Redesigning a nanobody against a bacterial nucleotidyltransferase domain protein

Our target was a bacterial protein containing a polymerase beta nucleotidyltransferase domain. The site was a largely hydrophobic patch formed by two helices and their neighbouring loops.

Here is the target: MTSTIPTQAPQRFGLPEAAIGAIQLVMAAHPEVERAILYGSRAIGRQRPASDIDLTLIGAAITPGTMARIEAELDDLLLPWMIDLSRLADLSHPPLREHIERVGVVLYGREPSPAGTP

And here is the nanobody we started from: QVQLQESGGGLVQPGGSLRLSCAASGSTFNINFMGWYRQDPGKGRELVALIDTGGDAVYAGSVKGRFTISRDNAKNTVYLEMSSLKPEDTAVYYCNAIRPVRGGGLRTFWGQGTQVTVSS

Folding the sequences together gives this model.
């Protein structure tokens, strides 16, 4: 259950909207990224305040260079949470892939088809 | 280019207050985030607070409840109200601005920093 009450209750995924927005800005600046999927404790609502932000990226054009640039830009934000970043295509552990498929939440989505998002 | 000018730093006693300001000039459209970071000698830079155009903010745990970031979008200026200052808050405070660039990626612009010293 991802119940969030933005005016009087805990933030989405236990994160300030500005933190979510900063992560989304990094992803949007890299056209190779089609989606960023949040998973782990924050996706299922069992996070602690200091819980990591577990993200995996989807995009056929993502290269190791893309991942390194994104990692550096996320690191440069110096947000007070660790961001565990991966590319979904690189994850070979079946229980982890099943978890992401079951509980993953699209944190950022570009429309990668012809009528795409800017 | 974006140029950032900090002001308001100085020497203050523990428990005191300071207000930092940082004005952005130059090509200031599309600045999605402005923020304050700080750095002790010999240490890495750490986030103090970051604010989006809508006024939502992220704070480091060590300053939450004592510091308030705010932003005047018309003036392209970010402020940091610091209260209940502690010796641990002593650092050079840097303003930054973050915007996307054409062709992909983000540009982060930094000020030159302003010294805040909290000493009894």
């Amino acid at each position: 259950m991802t119940s969030t009450i933005p005016t009087q209750a805990p933030q989405r995924f236990g994160l300030p909207e500005a933190a979510i927005g900063a992560i989304q800005l990094v992803m949007a600046a890299h056209p190779e990224v089609e989606r960023a999927i949040l998973y782990g404790s924050r996706a299922i609502g069992r996070q602690r305040p200091a819980s990591d932000i577990d993200l995996t990226l989807i995009g056929a054009a993502i290269t190791p260079g893309t991942m390194a640039r994104i990692e550096a830009e996320l690191d440069d934000l110096l947000l007070p949470w660790m961001i565990d970043l991966s590319r979904l295509a690189d994850l070979s552990h079946p229980p982890l892939r099943e978890h992401i498929e079951r509980v993953g939440v699209v944190l950022y989505g570009r429309e990668p088809s012809p009528a795409g998002t800017p | 280019q974006v140029q950032l000018q900090e002001s308001g730093g100085g020497l203050v006693q523990p428990g005191g207050s300071l207000r930092l300001s940082c004005a952005a000039s130059g090509s200031t459209f599309n600045i999605n985030f402005m923020g304050w970071y700080r750095q002790d000698p010999g240490k890495g830079r750490e986030l103090v607070a970051l604010i989006d155009t809508g006024g939502d903010a992220v704070y480091a745990g060590s300053v939450k409840g004592r510091f308030t970031i705010s932003r005047d979008n018309a003036k392209n200026t970010v402020y940091l109200e610091m209260s209940s200052l502690k010796p641990e808050d002593t650092a050079v405070y840097y303003c930054n601005a973050i915007r996307p660039v054409r062709g992909g990626g983000l540009r982060t612009f930094w000020g030159q920093g302003t010294q805040v010293t909290v000493s009894s």

Nothing here was measured: the structures and all the changes in binding were predicted by computation. Numbering runs sequentially along each chain, without an antibody scheme.

In the starting model, the binder's CDR1 lay against the target helix carrying A18 and L25, with CDR2 near one end and CDR3 near the other. Binder framework residues Y37, R45 and L47 covered target L77 to L79. This design was our initial running best, and every swap was made in the binder.

1. We began with V58Y in CDR2, where valine nestled among target P16, A18, A19, P80 and W81. Predicted binding was greatly reduced, and the variant could not be placed reliably on the target. A hollow that suited a small branched side chain probably had no room for a tyrosine ring.

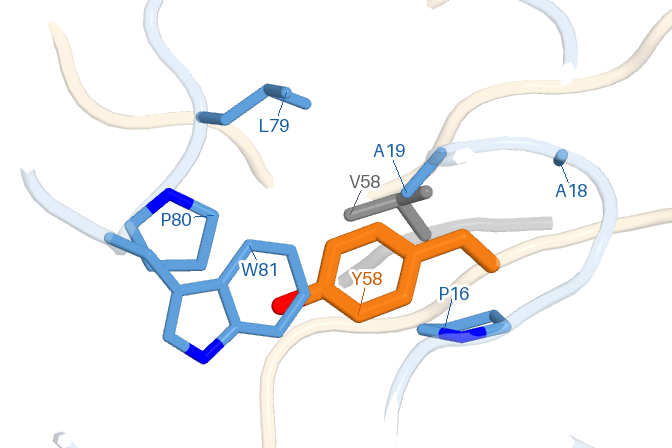
V58Y near target P16, A18, P80 and W81, with the old side chain in gray, the new one in orange and target residues in blue. Each close-up shows one of several predicted models, with close polar atoms joined by dashes; the discussion ignores those that don't recur across predictions.

2. Next came G105Y in CDR3. This glycine made a backbone-to-backbone hydrogen bond with target A29. The swap sharply reduced predicted binding and left the pose uncertain. Glycine allows close approaches and unusual backbone angles, and the loop may have needed either.

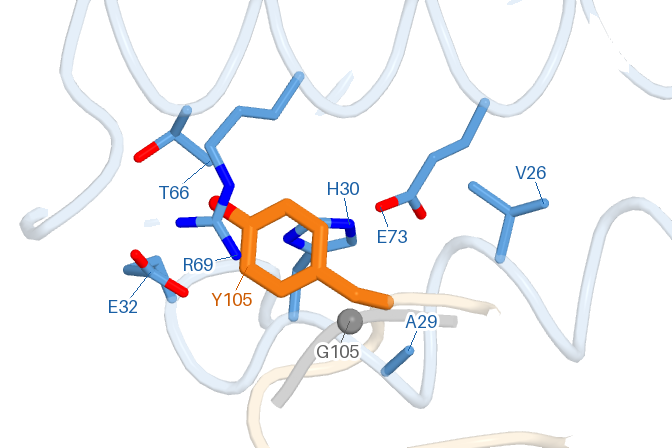
G105Y, laid onto the earlier pose, beside target A29, H30 and E73.

3. This variant paired F33R in CDR1 with G104L in CDR3. The phenylalanine lay across target A18, G21, A22 and L25, while the glycine only grazed A29. Predicted binding was much reduced, with no dependable pose. Putting a charge on that nonpolar helix face was a plausible cause, though we could not separate the two swaps.

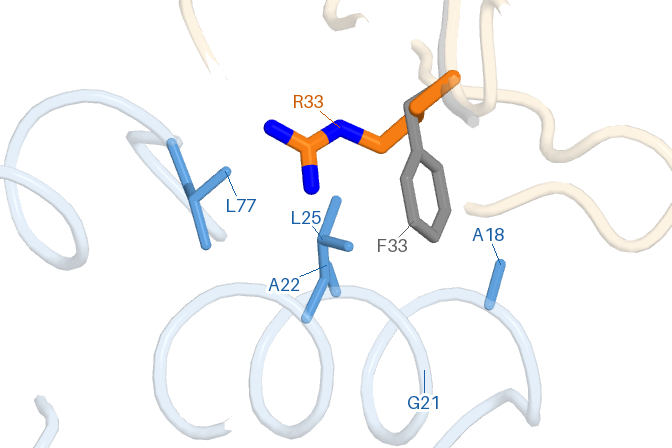
F33R, superimposed on the earlier pose, with target A18, G21, A22 and L25.

4. Now consider D56K in CDR2. The aspartate rested against target E17 and A18 and hydrogen-bonded to their backbone. The result was a large reduction in predicted binding, and no convincing complex emerged. The start of a helix exposes backbone NH groups, which welcome an acceptor such as aspartate and would probably disfavor a long, positive lysine.

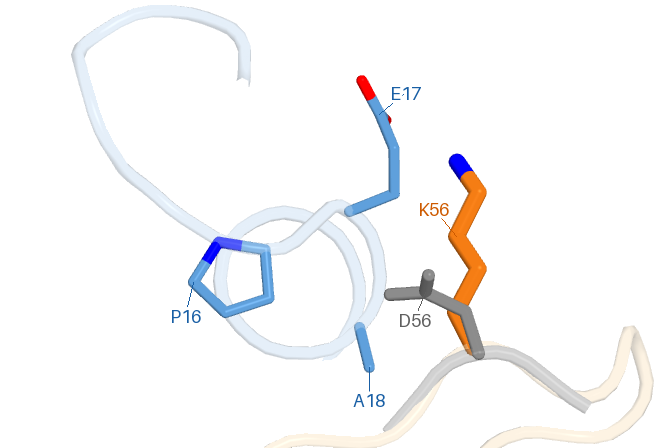
D56K, placed on the earlier pose, next to target P16, E17 and A18.

5. D52T in CDR2 came together with L106W in CDR3. The aspartate hardly reached target A18, whereas the leucine sat against L25, V26 and A29. Predicted binding was strongly reduced, and the binder's position was unresolved. Tryptophan may have been too bulky for the leucine's seat, but D52T could also have contributed.

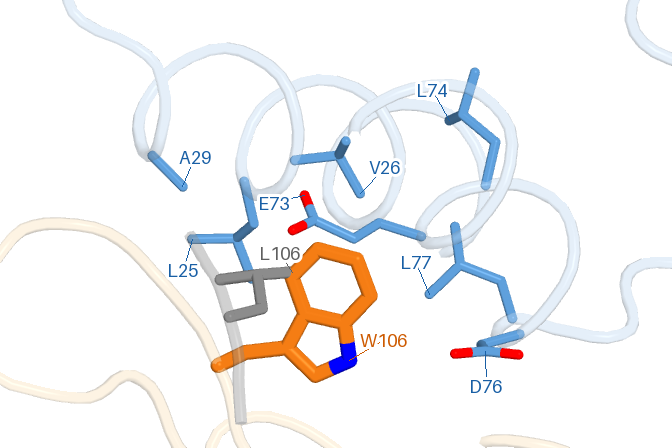
L106W among target L25, V26, A29, E73 and L77.

6. Here the swaps were L50G and L106K. L50, in CDR2, brushed target A22 and L79, and L106 leaned on L25, V26 and A29. Together they greatly reduced predicted binding, leaving no trustworthy pose. Burying a lysine is costly, and removing a leucine can open a cavity, so either could have been responsible.

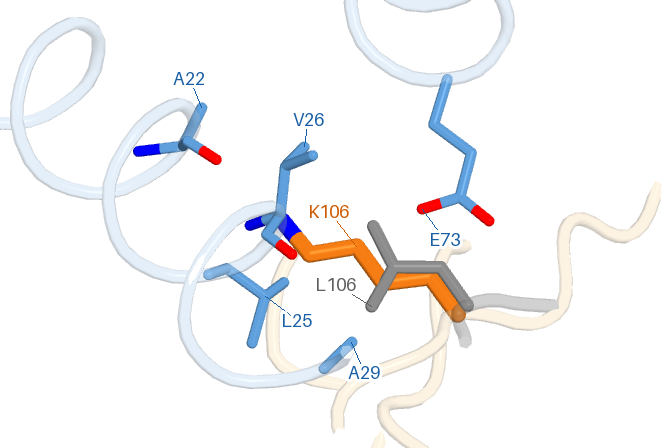
L106K, overlaid on the earlier pose, with target L25, V26, A29 and E73.

7. The next variant combined N32D in CDR1 with G105P. The asparagine touched target L25, and the glycine held its backbone bond to A29. Predicted binding was reduced, and the new contacts could not be established. Proline might have distorted the loop, or the added charge might have sat poorly beside a leucine.

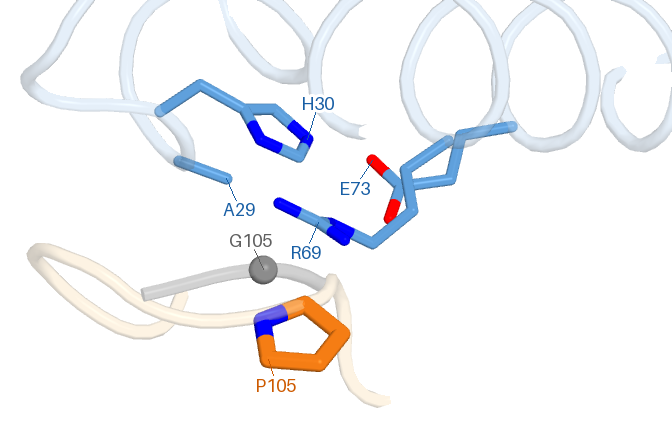
G105P near target A29, H30, R69 and E73.

8. Then we had L50G alone, removing a side chain that only skimmed target A22 and L79. Predicted binding was greatly reduced, with no reliable placement. This swap was therefore enough to cause a loss like that of variant 6. Its slight target contacts did not explain why; perhaps the leucine supported neighbouring binder side chains.

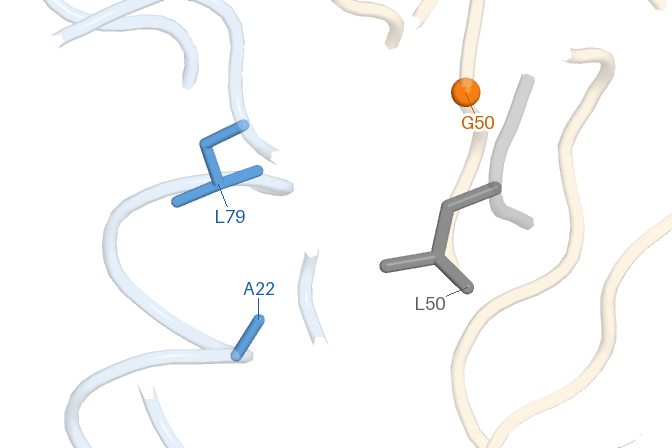
L50G with target A22 and L79.

9. I98V and L106V each shortened a CDR3 side chain. The isoleucine lightly met target L25 and L77, and the leucine pressed on L25, V26 and A29. The pair reduced predicted binding, and the pose was doubtful. Both positions stayed hydrophobic, which suggested that reach or shape mattered for at least one.

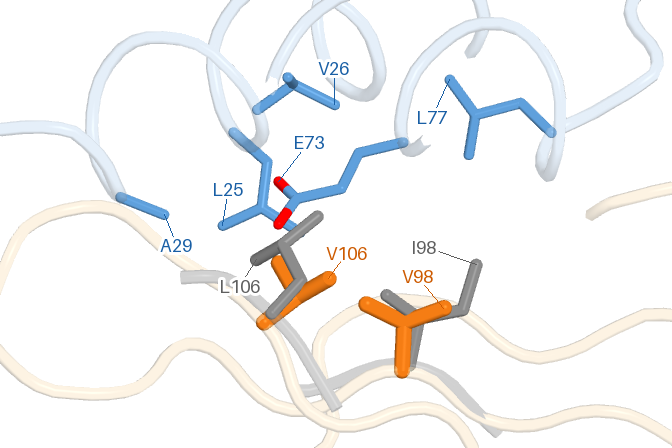
L106V and I98V, set on the earlier pose, with target L25, V26, A29 and L77.

10. With G105L we returned to the glycine bonded to the backbone of target A29. A large reduction in predicted binding followed, without a credible pose. Leucine had now fared like tyrosine, so the difficulty probably lay in fitting a sizeable side chain into this turn.

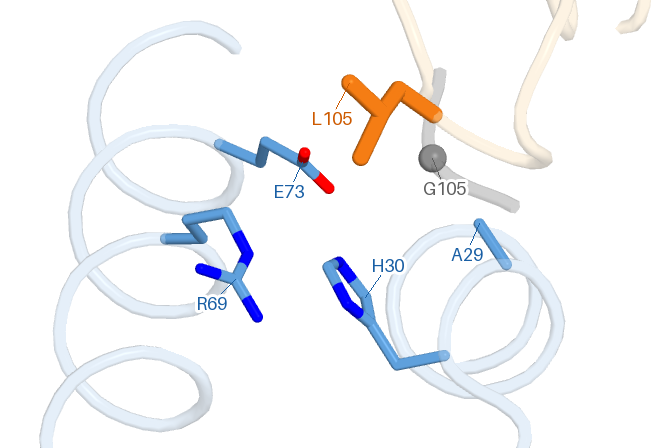
G105L beside target A29, H30, R69 and E73.

11. F33V was paired with A57P in CDR2. The phenylalanine covered target A18, G21, A22 and L25, while the alanine made glancing contact with P16 and A18. Predicted binding was sharply reduced, and the complex was poorly defined. Valine may have covered too little of the helix, or proline may have disturbed the CDR2 backbone.

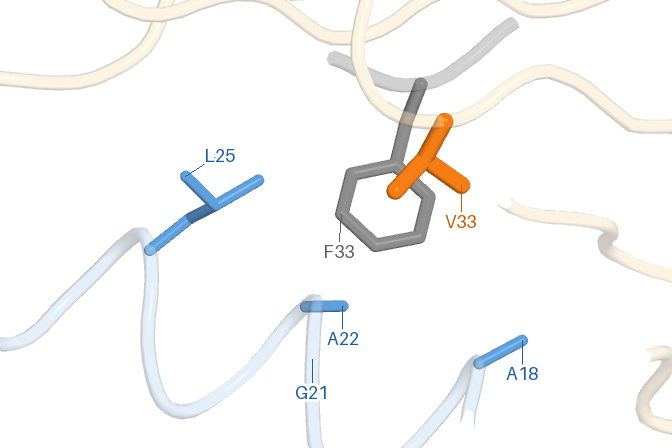
F33V facing target A18, G21, A22 and L25.

12. N32L put a hydrophobic residue where asparagine had rested against target L25. Predicted binding was much reduced, so the starting design remained the running best. There was no dependable pose to explain the loss. Leucine beside leucine sounds attractive, but the asparagine's polar group may have helped shape CDR1.

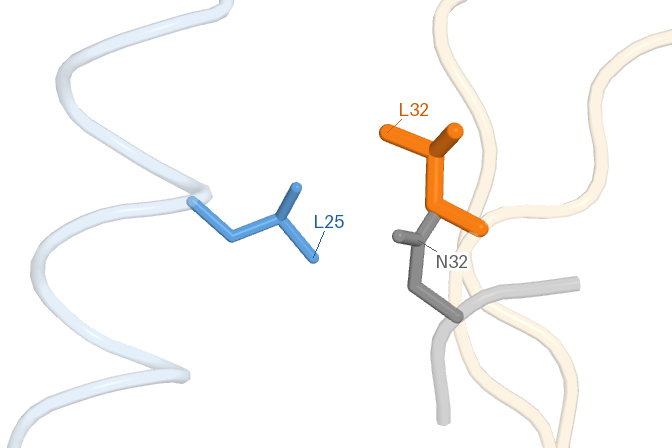
N32L next to target L25.

13. P100Q changed a CDR3 proline that also rested on target L25. Predicted binding was improved, and this variant became the running best. Glutamine kept the L25 contact, and binder D52 now settled against target A18. Releasing the proline's backbone constraint may have let the binder seat itself a little differently.

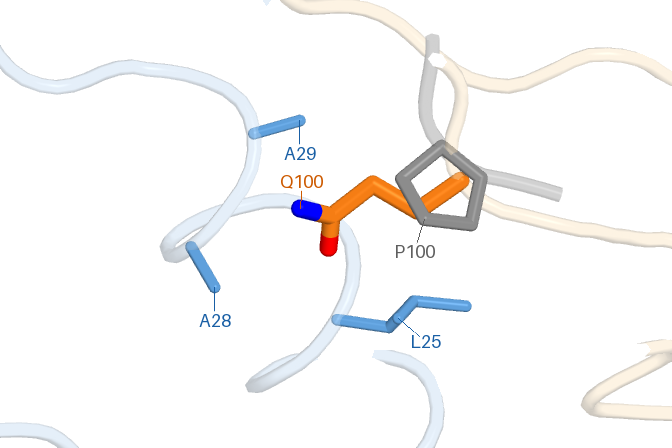
P100Q with target L25, A28 and A29.

14. On that background came Q100I and G105R. The glutamine lay against target L25, and the glycine now only brushed A29 and E73. Against the new running best, predicted binding was greatly reduced, and no clear pose emerged. Earlier swaps at G105 made arginine the likelier culprit, although Q100I was never tested alone.

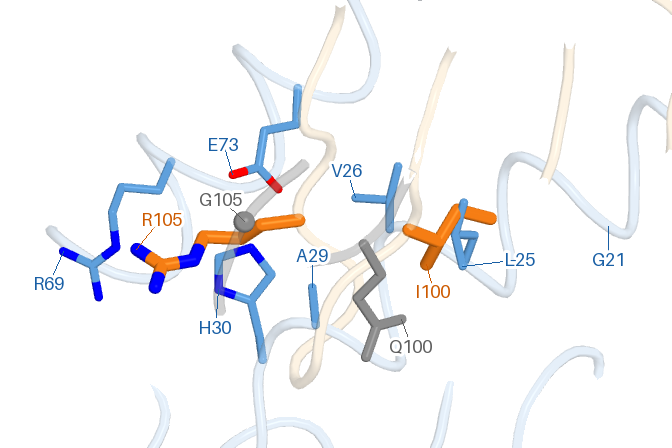
Q100I and G105R, laid onto the earlier pose, with target L25, A29 and E73.

15. L50M and I98R altered residues with little direct contact: the leucine grazed target L79, and the isoleucine L25 and L77. Predicted binding was reduced, and neither swap was kept. Methionine reached target A18, and arginine lay on L77 and hydrogen-bonded to the backbone of D76. However, binder L106 lost its contact with target V26, so the additions may have come at the expense of existing hydrophobic packing.

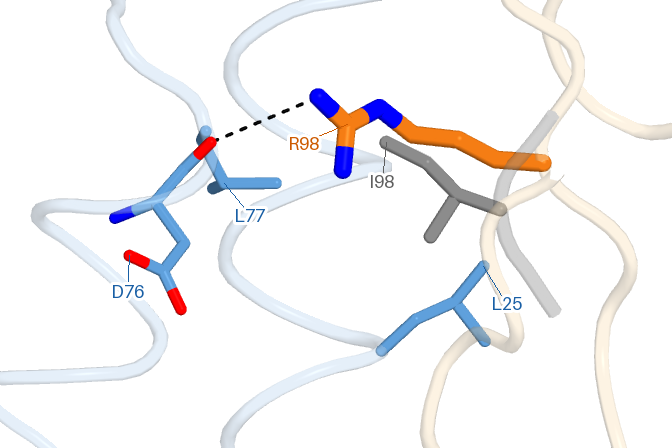
I98R with target L25, D76 and L77.

16. D56N was combined with G104V. The aspartate was bonded to the backbone of target E17 and A18, and the glycine just reached A29. Predicted binding was greatly improved, and both swaps joined the running best. Asparagine stayed against E17 and A18 without the hydrogen bonds, while valine only skimmed A29, H30 and E73. Elsewhere, binder R102 met target P31, binder G103 formed a backbone-to-backbone bond with target A29, and the backbone of binder L106 bonded to target E73. Binder D52 and V58 lost their packing against target A18 and A19, respectively. A repositioned CDR3 plausibly explained the gain, but neither swap could be credited alone.

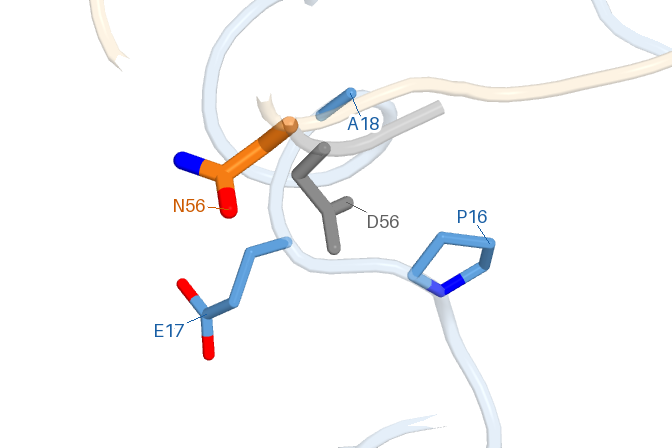
D56N beside target P16, E17 and A18.

The best design overall thus carried D56N, P100Q and G104V. Its interface was modelled with confidence, and its predicted binding was greatly improved over the start.

Here is its sequence: QVQLQESGGGLVQPGGSLRLSCAASGSTFNINFMGWYRQDPGKGRELVALIDTGGNAVYAGSVKGRFTISRDNAKNTVYLEMSSLKPEDTAVYYCNAIRQVRGVGLRTFWGQGTQVTVSS

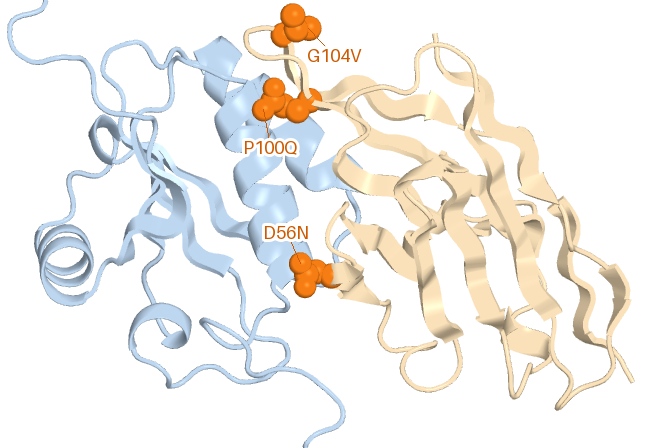
The whole final complex, with the target in pale blue, the binder in pale orange and the side chains changed by D56N, P100Q and G104V as orange spheres.

So what did this target want? The predictions favored a closely fitted hydrophobic centre. On the binder, that meant aromatic F33 across the target helix from A18 to L25, compact V58 against target P80 and W81, and medium-sized L106 against target L25 and V26. Framework Y37 and L47 covered target L77 to L79, though neither was varied.

Around that centre, the predictions favored neutral polar side chains at binder positions 32, 56 and 100, with N56 tested only alongside V104. They also favored keeping L50 and G105, and a CDR3 whose backbone could bond to target A29 and E73. They argued against enlarging position 58, hollowing out 50, or putting lysine at 56 or leucine at 32. Less certainly, since those swaps came in pairs, they disfavored adding charge or changing side-chain size at 33, 98 and 106.